Antibody Fv variants against a Cytophaga secretion system C-terminal sorting domain-containing protein

The surface covered by this antibody Fv consisted of several β-strands and neighbouring loops, where aromatic and aliphatic side chains lay among lysines and glutamates. It belonged to a secretion system C-terminal sorting domain-containing protein from Cytophaga, and the sequence used may be a single domain of that protein. All structures and binding effects described here were predicted by computation, not measured.

Target: MSISTSLGHFIDLQLFANSYQLVNIKVYNLIGEKKLSLWEELNKGENKISIDVSGLSKGTYRITISYLNEKLKEERFTLY

Starting Fv: VH: QVQLVESGGGVVQPGRSLRLSCAASGFVFSIKALHWIRQSPGKGLEWVAIIDLSIDKEYYADSVKGRFTISRDNSKNTLYLQMNSLRAEDTAVYYCAKQDYDRRRRTIFIDVWGQGTTVTVSS VL: DIQMTQSPSTLSTSVGDRVTITCRASQSVEKWLAWYQQKPGKAPKLLIYKASTLQSGVPSRFSGSGSGTEFTLTISSLQPDDFATYYCQQSDSGFTFGQGTKLEIK

Computed backbone of the complex, before any changes:
């Protein structure tokens, strides 16, 4: 998984999936407060997912990709 | 029209086993997540298990983990719940239910339920 | 685990009344909340998902609102067909149902 910041208040996730699947994407601040939660559909192969983070303050965040409380991936990113 | 029809309920003694079936029609069975959800007077509605048919993964509520197994037969469009080591607190109406995904709103939801099948566990 | 608490447990009401049912989550579930209607001897029927999205075929007198920990289901003008038990359910972290609210004829 890789994360980049797009112009105009988005982050872009790049995710690989072995098959079609639904995932839950959550964003937390560093004190563990959940700031975003959404369900996203992944197709087989490479997936590019844009998430609107315009409502988030500057700072460092933790993003998790999970399914039914099984954490699949976790990364950090910083909004400047 | 999506239909889910449960069967296999009955009266059994504690410690025994029972297998529930859910016959599905009206949607592409192999790509949807399906749930078992039970309802009892004591605990109300309680989620039991899910199988995500697109990735062939299953998850269970802690109260049934190790005793219940969710499975499927794609050739018959049928979902199963194998219930072993049954206890009195497993007494409930058992529903199967279909999950869907709203792409525009980026959310899951449970859109269709079967009519249920009753399991009674008593001495 | 996320606990879902509905109020009231039972509501006596009349045809034509405006009805409001509340659901509170023990921690934020964002907007991942659904409402179901259940009549005796029948399965639950989905009314609303994502807090406020009306399911296809559900009458427009039903509406939902809220986010985070507080949610409401509103019936703007109660019809005879609306006497039933209503459940909320979160899907942010696992799946948890409220204990239900029974609407009874006054």
């Amino acid at each position: 998984m890789s994360i980049s910041t797009s112009l105009g208040h988005f982050i872009d996730l790049q995710l690989f999936a072995n098959s079609y699947q639904l995932v839950n994407i959550k964003v937390y601040n560093l004190i563990g407060e959940k700031k975003l939660s959404l369900w996203e559909e992944l197709n087989k192969g490479e997936n590019k997912i844009s998430i609107d983070v315009s409502g988030l303050s500057k700072g460092t965040y933790r993003i998790t990709i999970s399914y039914l409380n099984e954490k699949l991936k976790e990364e950090r990113f910083t909004l400047y | 029209q999506v239909q889910l029809v449960e069967s296999g309920g009955g009266v059994v003694q504690p410690g025994r086993s029972l297998r529930l079936s859910c016959a599905a029609s009206g949607f592409v069975f192999s790509i949807k997540a399906l749930h078992w959800i039970r309802q009892s007077p004591g605990k109300g509605l309680e989620w039991v298990a899910i199988i995500d048919l697109s990735i062939d993964k299953e998850y269970y509520a802690d109260s049934v983990k190790g005793r219940f197994t969710i499975s499927r037969d794609n050739s018959k469009n049928t979902l199963y719940l194998q219930m072993n080591s049954l206890r009195a607190e497993d007494t409930a109406v058992y529903y199967c239910a279909k999950q869907d995904y709203d792409r525009r709103r980026r959310t899951i939801f449970i859109d269709v339920w079967g009519q249920g099948t009753t399991v009674t566990v008593s001495s | 685990d996320i606990q879902m608490t509905q109020s009231p447990s039972t509501l006596s009401t009349s045809v034509g009344d405006r009805v409001t049912i509340t659901c509170r989550a023990s921690q934020s579930v964002e907007k991942w909340l659904a409402w179901y209607q259940q009549k005796p001897g029948k399965a639950p029927k989905l009314l609303i998902y994502k807090a406020s999205t009306l399911q296809s075929g559900v009458p427009s007198r039903f509406s939902g609102s809220g986010s985070g920990t507080e949610f409401t289901l509103t019936i703007s003008s109660l019809q005879p067909d609306d006497f039933a038990t209503y459940y909320c359910q979160q899907s942010d972290s696992g799946f948890t149902f409220g204990q239900g609210t029974k609407l009874e004829i006054k």

HC and LC denote the heavy and light chains, with residues numbered sequentially along each chain shown. In the starting model, HC CDR-H2 lay against target Y20, Q21 and the Y67–E70 stretch, while CDR-H3 met target L22 and the strand from L38 to E41. The LC covered target K26 and K34–L38 and also reached L68. Each variant was made from the baseline, the best design up to that point, and compared with it.

Variant 1. HC R106E was predicted to diminish binding greatly. In the baseline, this CDR-H3 arginine formed a salt bridge with target E40, lay against L38, and hydrogen-bonded to the backbone of S50, while its own backbone paired with that of target W39. The variant could not be placed reliably on the target, so its contacts were unknown. Glutamate would put a negative charge near target E40 and lacks arginine's side-chain hydrogen-bond donors, which probably explains the loss. The starting design remained the baseline.

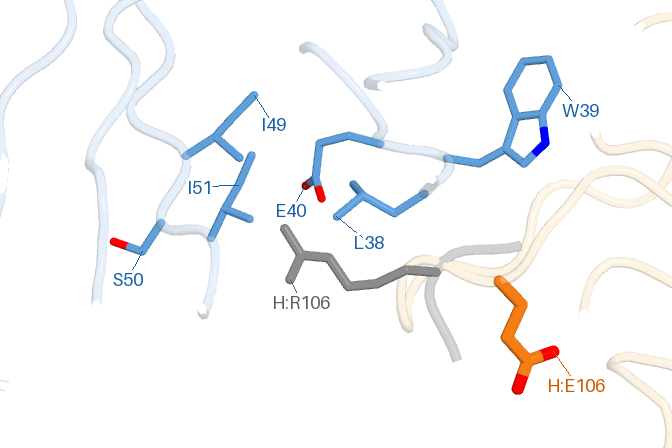
HC R106E laid onto the baseline pose near target L38, W39, E40 and S50, with the old side chain in gray, the new one in orange and target residues in blue. Here and below, any dashes link polar atoms that lie close in one sampled model; some don't hold up in repeat predictions, and the text doesn't count them.

Variant 2. HC R106Y/LC D92Q ranked far worse and was dropped. LC D92, in CDR-L3, had made a salt bridge with target K34, a hydrogen bond to S37 and a backbone hydrogen bond to K26. The modelled pose was too uncertain to show what replaced these. Tyrosine and glutamine can both form hydrogen bonds, but neither is charged, so the pair removed charge partners for both target E40 and K34. The share of each substitution could not be separated.

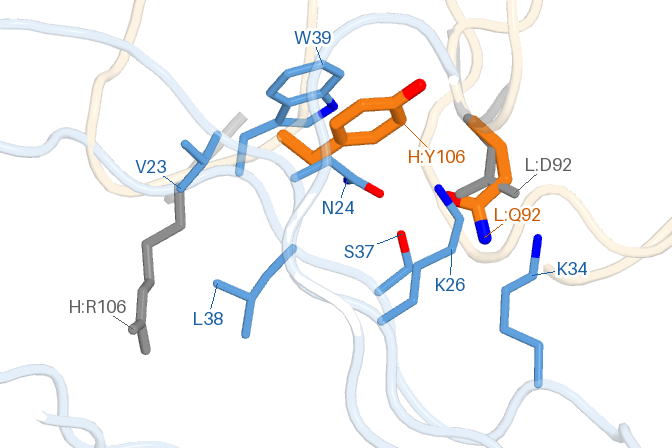
HC R106Y/LC D92Q laid onto the baseline pose, with target K26, K34, S37, L38 and W39 among the residues drawn.

Variant 3. For HC R106L/I108M, predicted affinity was lower, and the baseline stood. HC I108, also in CDR-H3, had rested against target W39. No dependable pose emerged for the variant. Both new side chains are hydrophobic and might suit target L38 and W39, but leucine cannot reproduce arginine's salt bridge or side-chain hydrogen bond. That was a plausible cause, although the methionine's effect remained unknown.

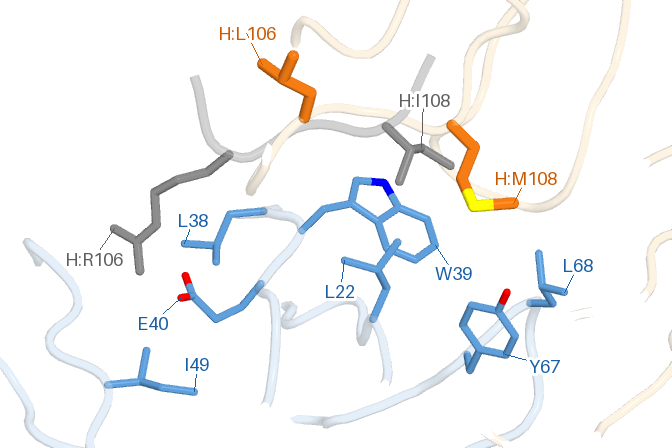
HC R106L/I108M laid onto the baseline pose near target L22, L38, W39 and E40.

Variant 4. HC D52M/T107Y left predicted binding about unchanged and was not kept. In CDR-H2, D52 had hydrogen-bonded to target Y67 and sat against it. Methionine gave up the bond but spread across target Q21, L22 and Y67, while HC I50 lost contact with target L68. These gains and losses may have cancelled. At HC position 107 in CDR-H3, tyrosine only grazed target W39, as threonine had.

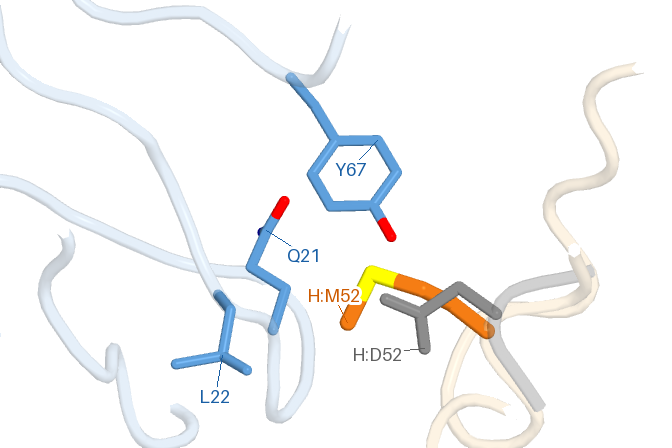
HC D52M with target Q21, L22 and Y67.

Variant 5. HC K32I ranked about level with the baseline, which was retained. Neither lysine nor isoleucine at this CDR-H1 position held a lasting contact with the target, so the added hydrophobic surface apparently had nothing to engage.

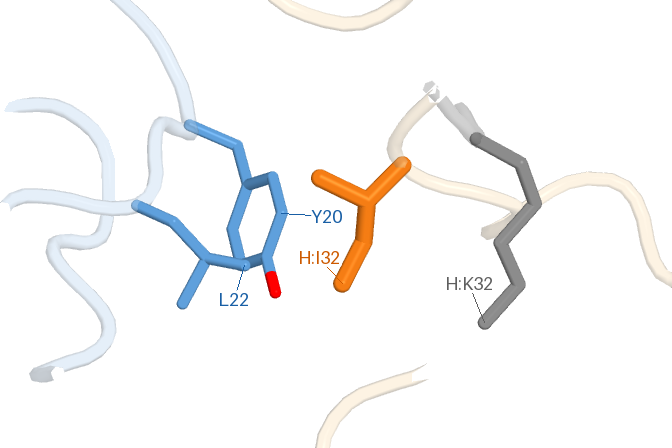
HC K32I with target Y20 and L22.

Variant 6. The predicted effect of LC S28D was neutral, and it was not adopted. This CDR-L1 residue hydrogen-bonded to target K34 through its backbone, which aspartate did just as serine had. LC E30 gained contact with the same lysine, but the new carboxylate formed no salt bridge. A backbone interaction would be expected to depend little on the side chain.

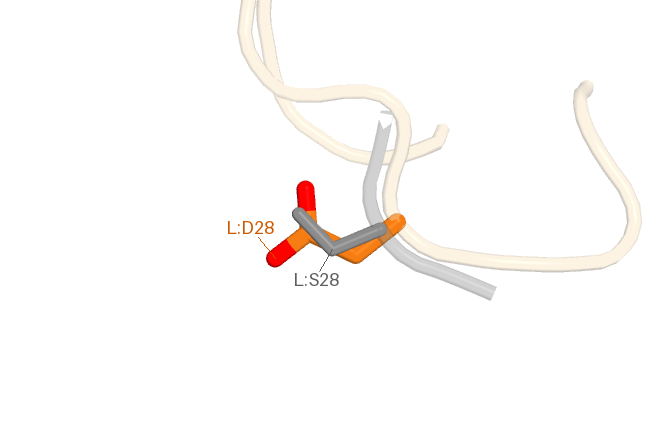
LC S28D, with no target residue close enough to be drawn.

Variant 7. HC R106Y/T107Y was predicted to destabilize the complex severely and was discarded. Its position on the target was unresolved. HC T107 had only brushed target W39, and T107Y had been tolerated in variant 4, so losing the arginine's contacts with target L38, E40 and S50 was the likelier cause. Crowding between the adjacent tyrosines could not be excluded.

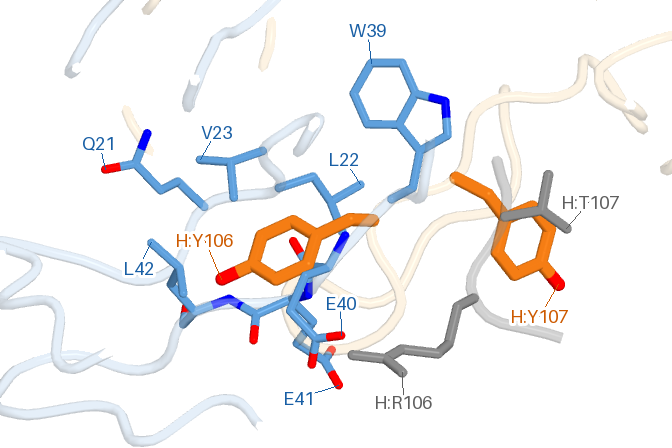
HC R106Y/T107Y laid onto the baseline pose near target L22, W39, E40 and E41.

Variant 8. With HC D52S, predicted affinity was essentially the same, and the baseline did not change. Serine still touched target Y67 but lacked aspartate's hydrogen bond to it. Together with variant 4, this suggested that the bond contributed little and that the position accepted quite different side chains.

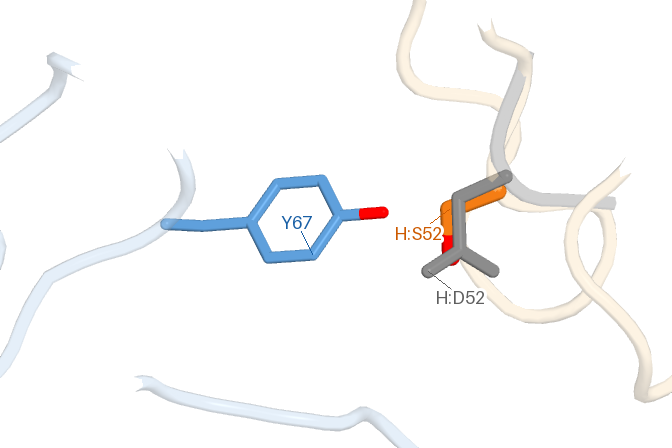
HC D52S beside target Y67.

Variant 9. HC S54W/LC E30R ranked worse and was set aside. In CDR-H2, S54 had touched target Y20 and hydrogen-bonded to its backbone, whereas tryptophan kept only the packing. In CDR-L1, E30 had lain along target L36 and S37, and arginine exchanged this for a hydrogen bond to the backbone of target K35. It also brought positive charge toward target K34 and K35, which may have been unfavorable. Either substitution, or both, could have been responsible.

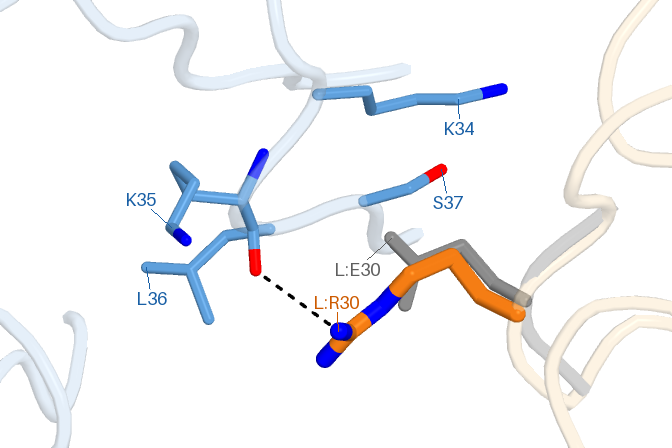
LC E30R with target K34, K35, L36 and S37.

Variant 10. HC I31F made no appreciable difference to predicted binding and was not carried forward. The CDR-H1 isoleucine had made only glancing contact with target Y20, and phenylalanine found no consistent partner. The position appeared too peripheral for a larger ring to help.

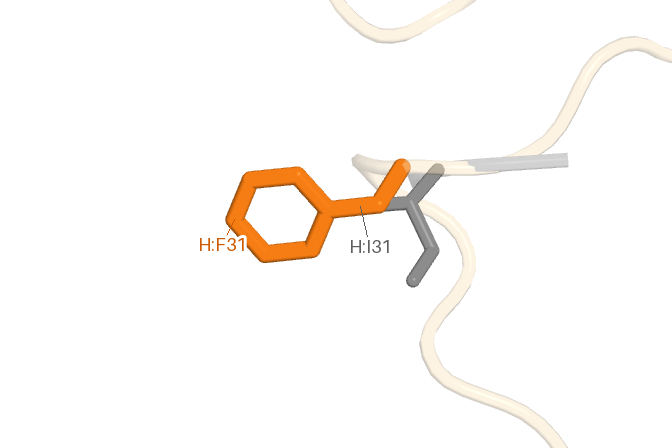
HC I31F, with no target residue near enough to be shown.

Variant 11. The predicted effect of HC R106I/LC S93R was strongly negative, so the baseline stayed. LC S93, in CDR-L3, had been at the fringe of target N69, and the variant gave no trustworthy pose. Like the other replacements for HC R106, isoleucine could not pair with target E40. That loss may have been enough to explain the result, leaving the new LC arginine's contribution unknown.

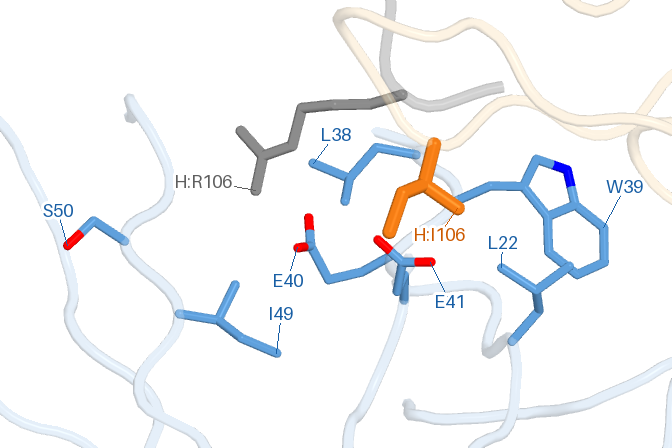
HC R106I laid onto the baseline pose near target L38, W39, E40 and S50.

Variant 12. HC I55L/LC D92I had much lower predicted affinity and was rejected. HC I55, in CDR-H2, had fitted against target Q21 and Y67. The variant's contacts could not be established. Leucine is a conservative replacement for isoleucine, whereas D92I put a nonpolar group where target K34 and S37 had met a carboxylate. The LC substitution was therefore the stronger suspect, though it was not tested alone.

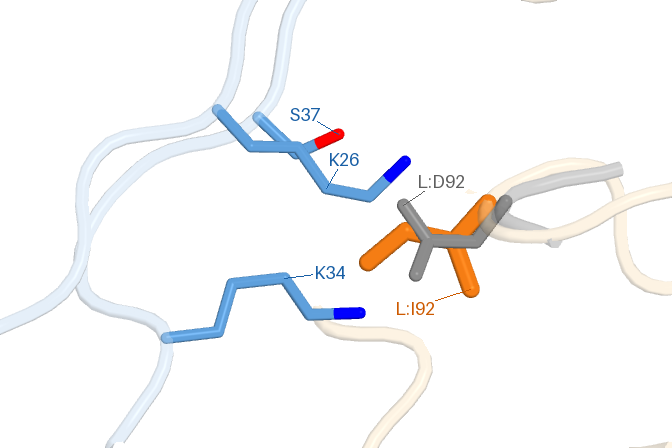
LC D92I laid onto the baseline pose with target K26, K34 and S37.

Variant 13. LC G94L was predicted to boost binding. Glycine at this CDR-L3 position had scarcely reached target N69, while leucine settled against both L68 and N69. The new side chain probably filled unused space and buried hydrophobic surface on this target loop. The variant became the baseline.

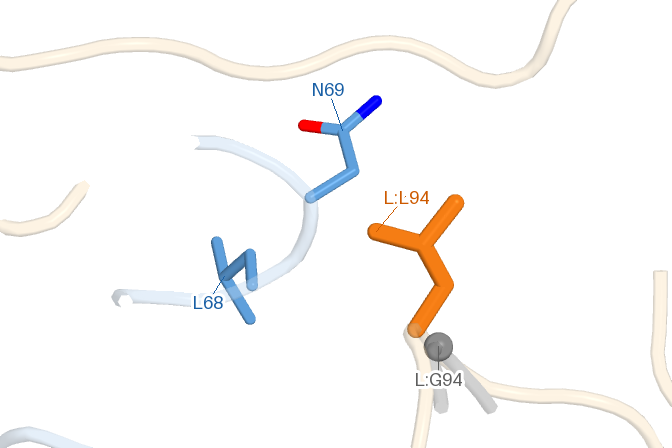
LC G94L with target L68 and N69.

Variant 14. HC Y59T/LC S91Y ranked better than that baseline and replaced it. In CDR-H2, Y59 had covered target Y67, L68 and E70 and hydrogen-bonded to E70. The smaller threonine instead hydrogen-bonded to the backbone of target L68. HC K57 gained contact with that leucine, and LC F95 lost it. In CDR-L3, S91 had only skimmed target W39, whereas tyrosine lay against it and made a backbone hydrogen bond to it. Added aromatic packing was a plausible source of the gain, but neither substitution was tested separately.

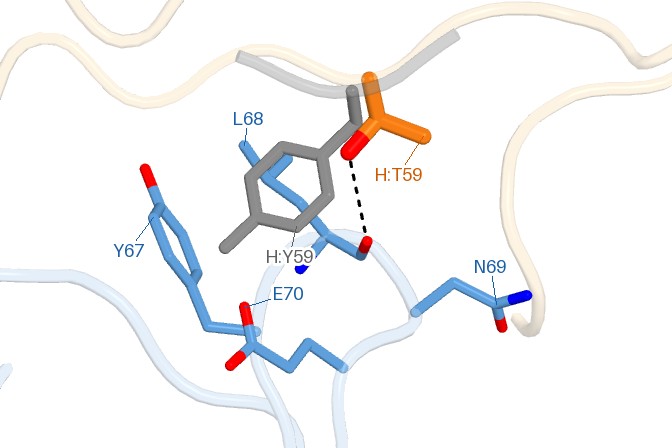
HC Y59T with target Y67, L68, N69 and E70.

Variant 15. LC W32N was predicted to stabilize the complex and was kept. The CDR-L1 tryptophan had spanned target S37, L38 and W39 and hydrogen-bonded to both the side chain and backbone of S37. Asparagine retained only hydrogen bonding to S37. Meanwhile, HC R106 regained its contact with target L38 and its backbone pairing with W39, and HC S54 again touched target Y20. HC R103 lost its salt bridge to target E41. The position's own contacts did not explain the gain, but removing bulk may have let CDR-H3 seat more closely.

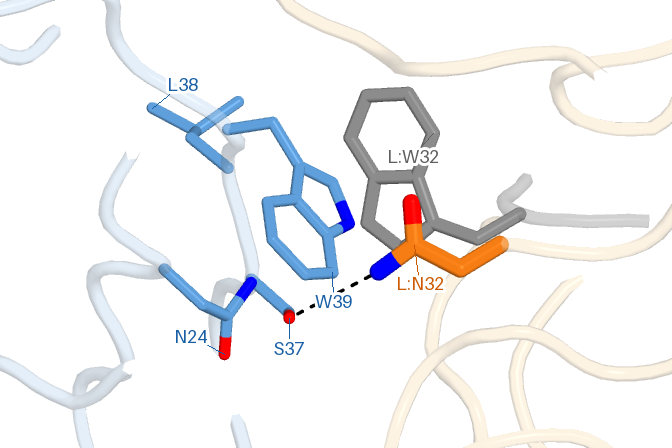
LC W32N with target N24, S37, L38 and W39.

The best design overall carried HC Y59T and LC W32N/S91Y/G94L. It ranked far better than the starting Fv, and its interface was modelled with confidence.

Final Fv: VH: QVQLVESGGGVVQPGRSLRLSCAASGFVFSIKALHWIRQSPGKGLEWVAIIDLSIDKETYADSVKGRFTISRDNSKNTLYLQMNSLRAEDTAVYYCAKQDYDRRRRTIFIDVWGQGTTVTVSS VL: DIQMTQSPSTLSTSVGDRVTITCRASQSVEKNLAWYQQKPGKAPKLLIYKASTLQSGVPSRFSGSGSGTEFTLTISSLQPDDFATYYCQQYDSLFTFGQGTKLEIK

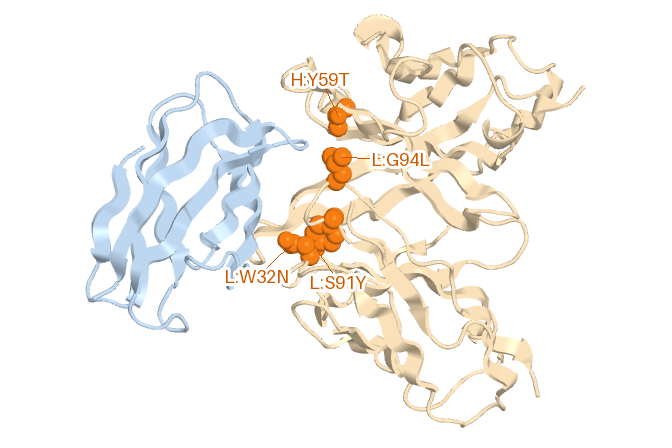
The whole final complex, with the target in pale blue, the Fv in pale orange and side chains that differ from the start as orange spheres.

For this target, the predictions favored arginine at HC 106, facing target E40, and aspartate at LC 92, which paired with target K26 and K34 in the final model. Every variant that replaced either ranked worse, although LC D92 was never changed alone. Target W39 was surrounded by the aromatic HC Y101 and LC Y91 and the aliphatic HC I108, while target L68 and N69 suited a leucine at LC 94. HC I50 and I55 supplied further hydrophobic contact, and HC K57 paired with target E70. Of these, HC I50, K57 and Y101 were never varied, so their roles rested on the models alone.

Smaller polar side chains were favored at LC 32 and, in combination with LC Y91, at HC 59. The substitutions tried at HC 31, 32, 52 and 107 and LC 28 brought no predicted gain. The predictions argued against combining tryptophan at HC 54 with arginine at LC 30 and, most strongly, against removing the charges at HC 106 and LC 92.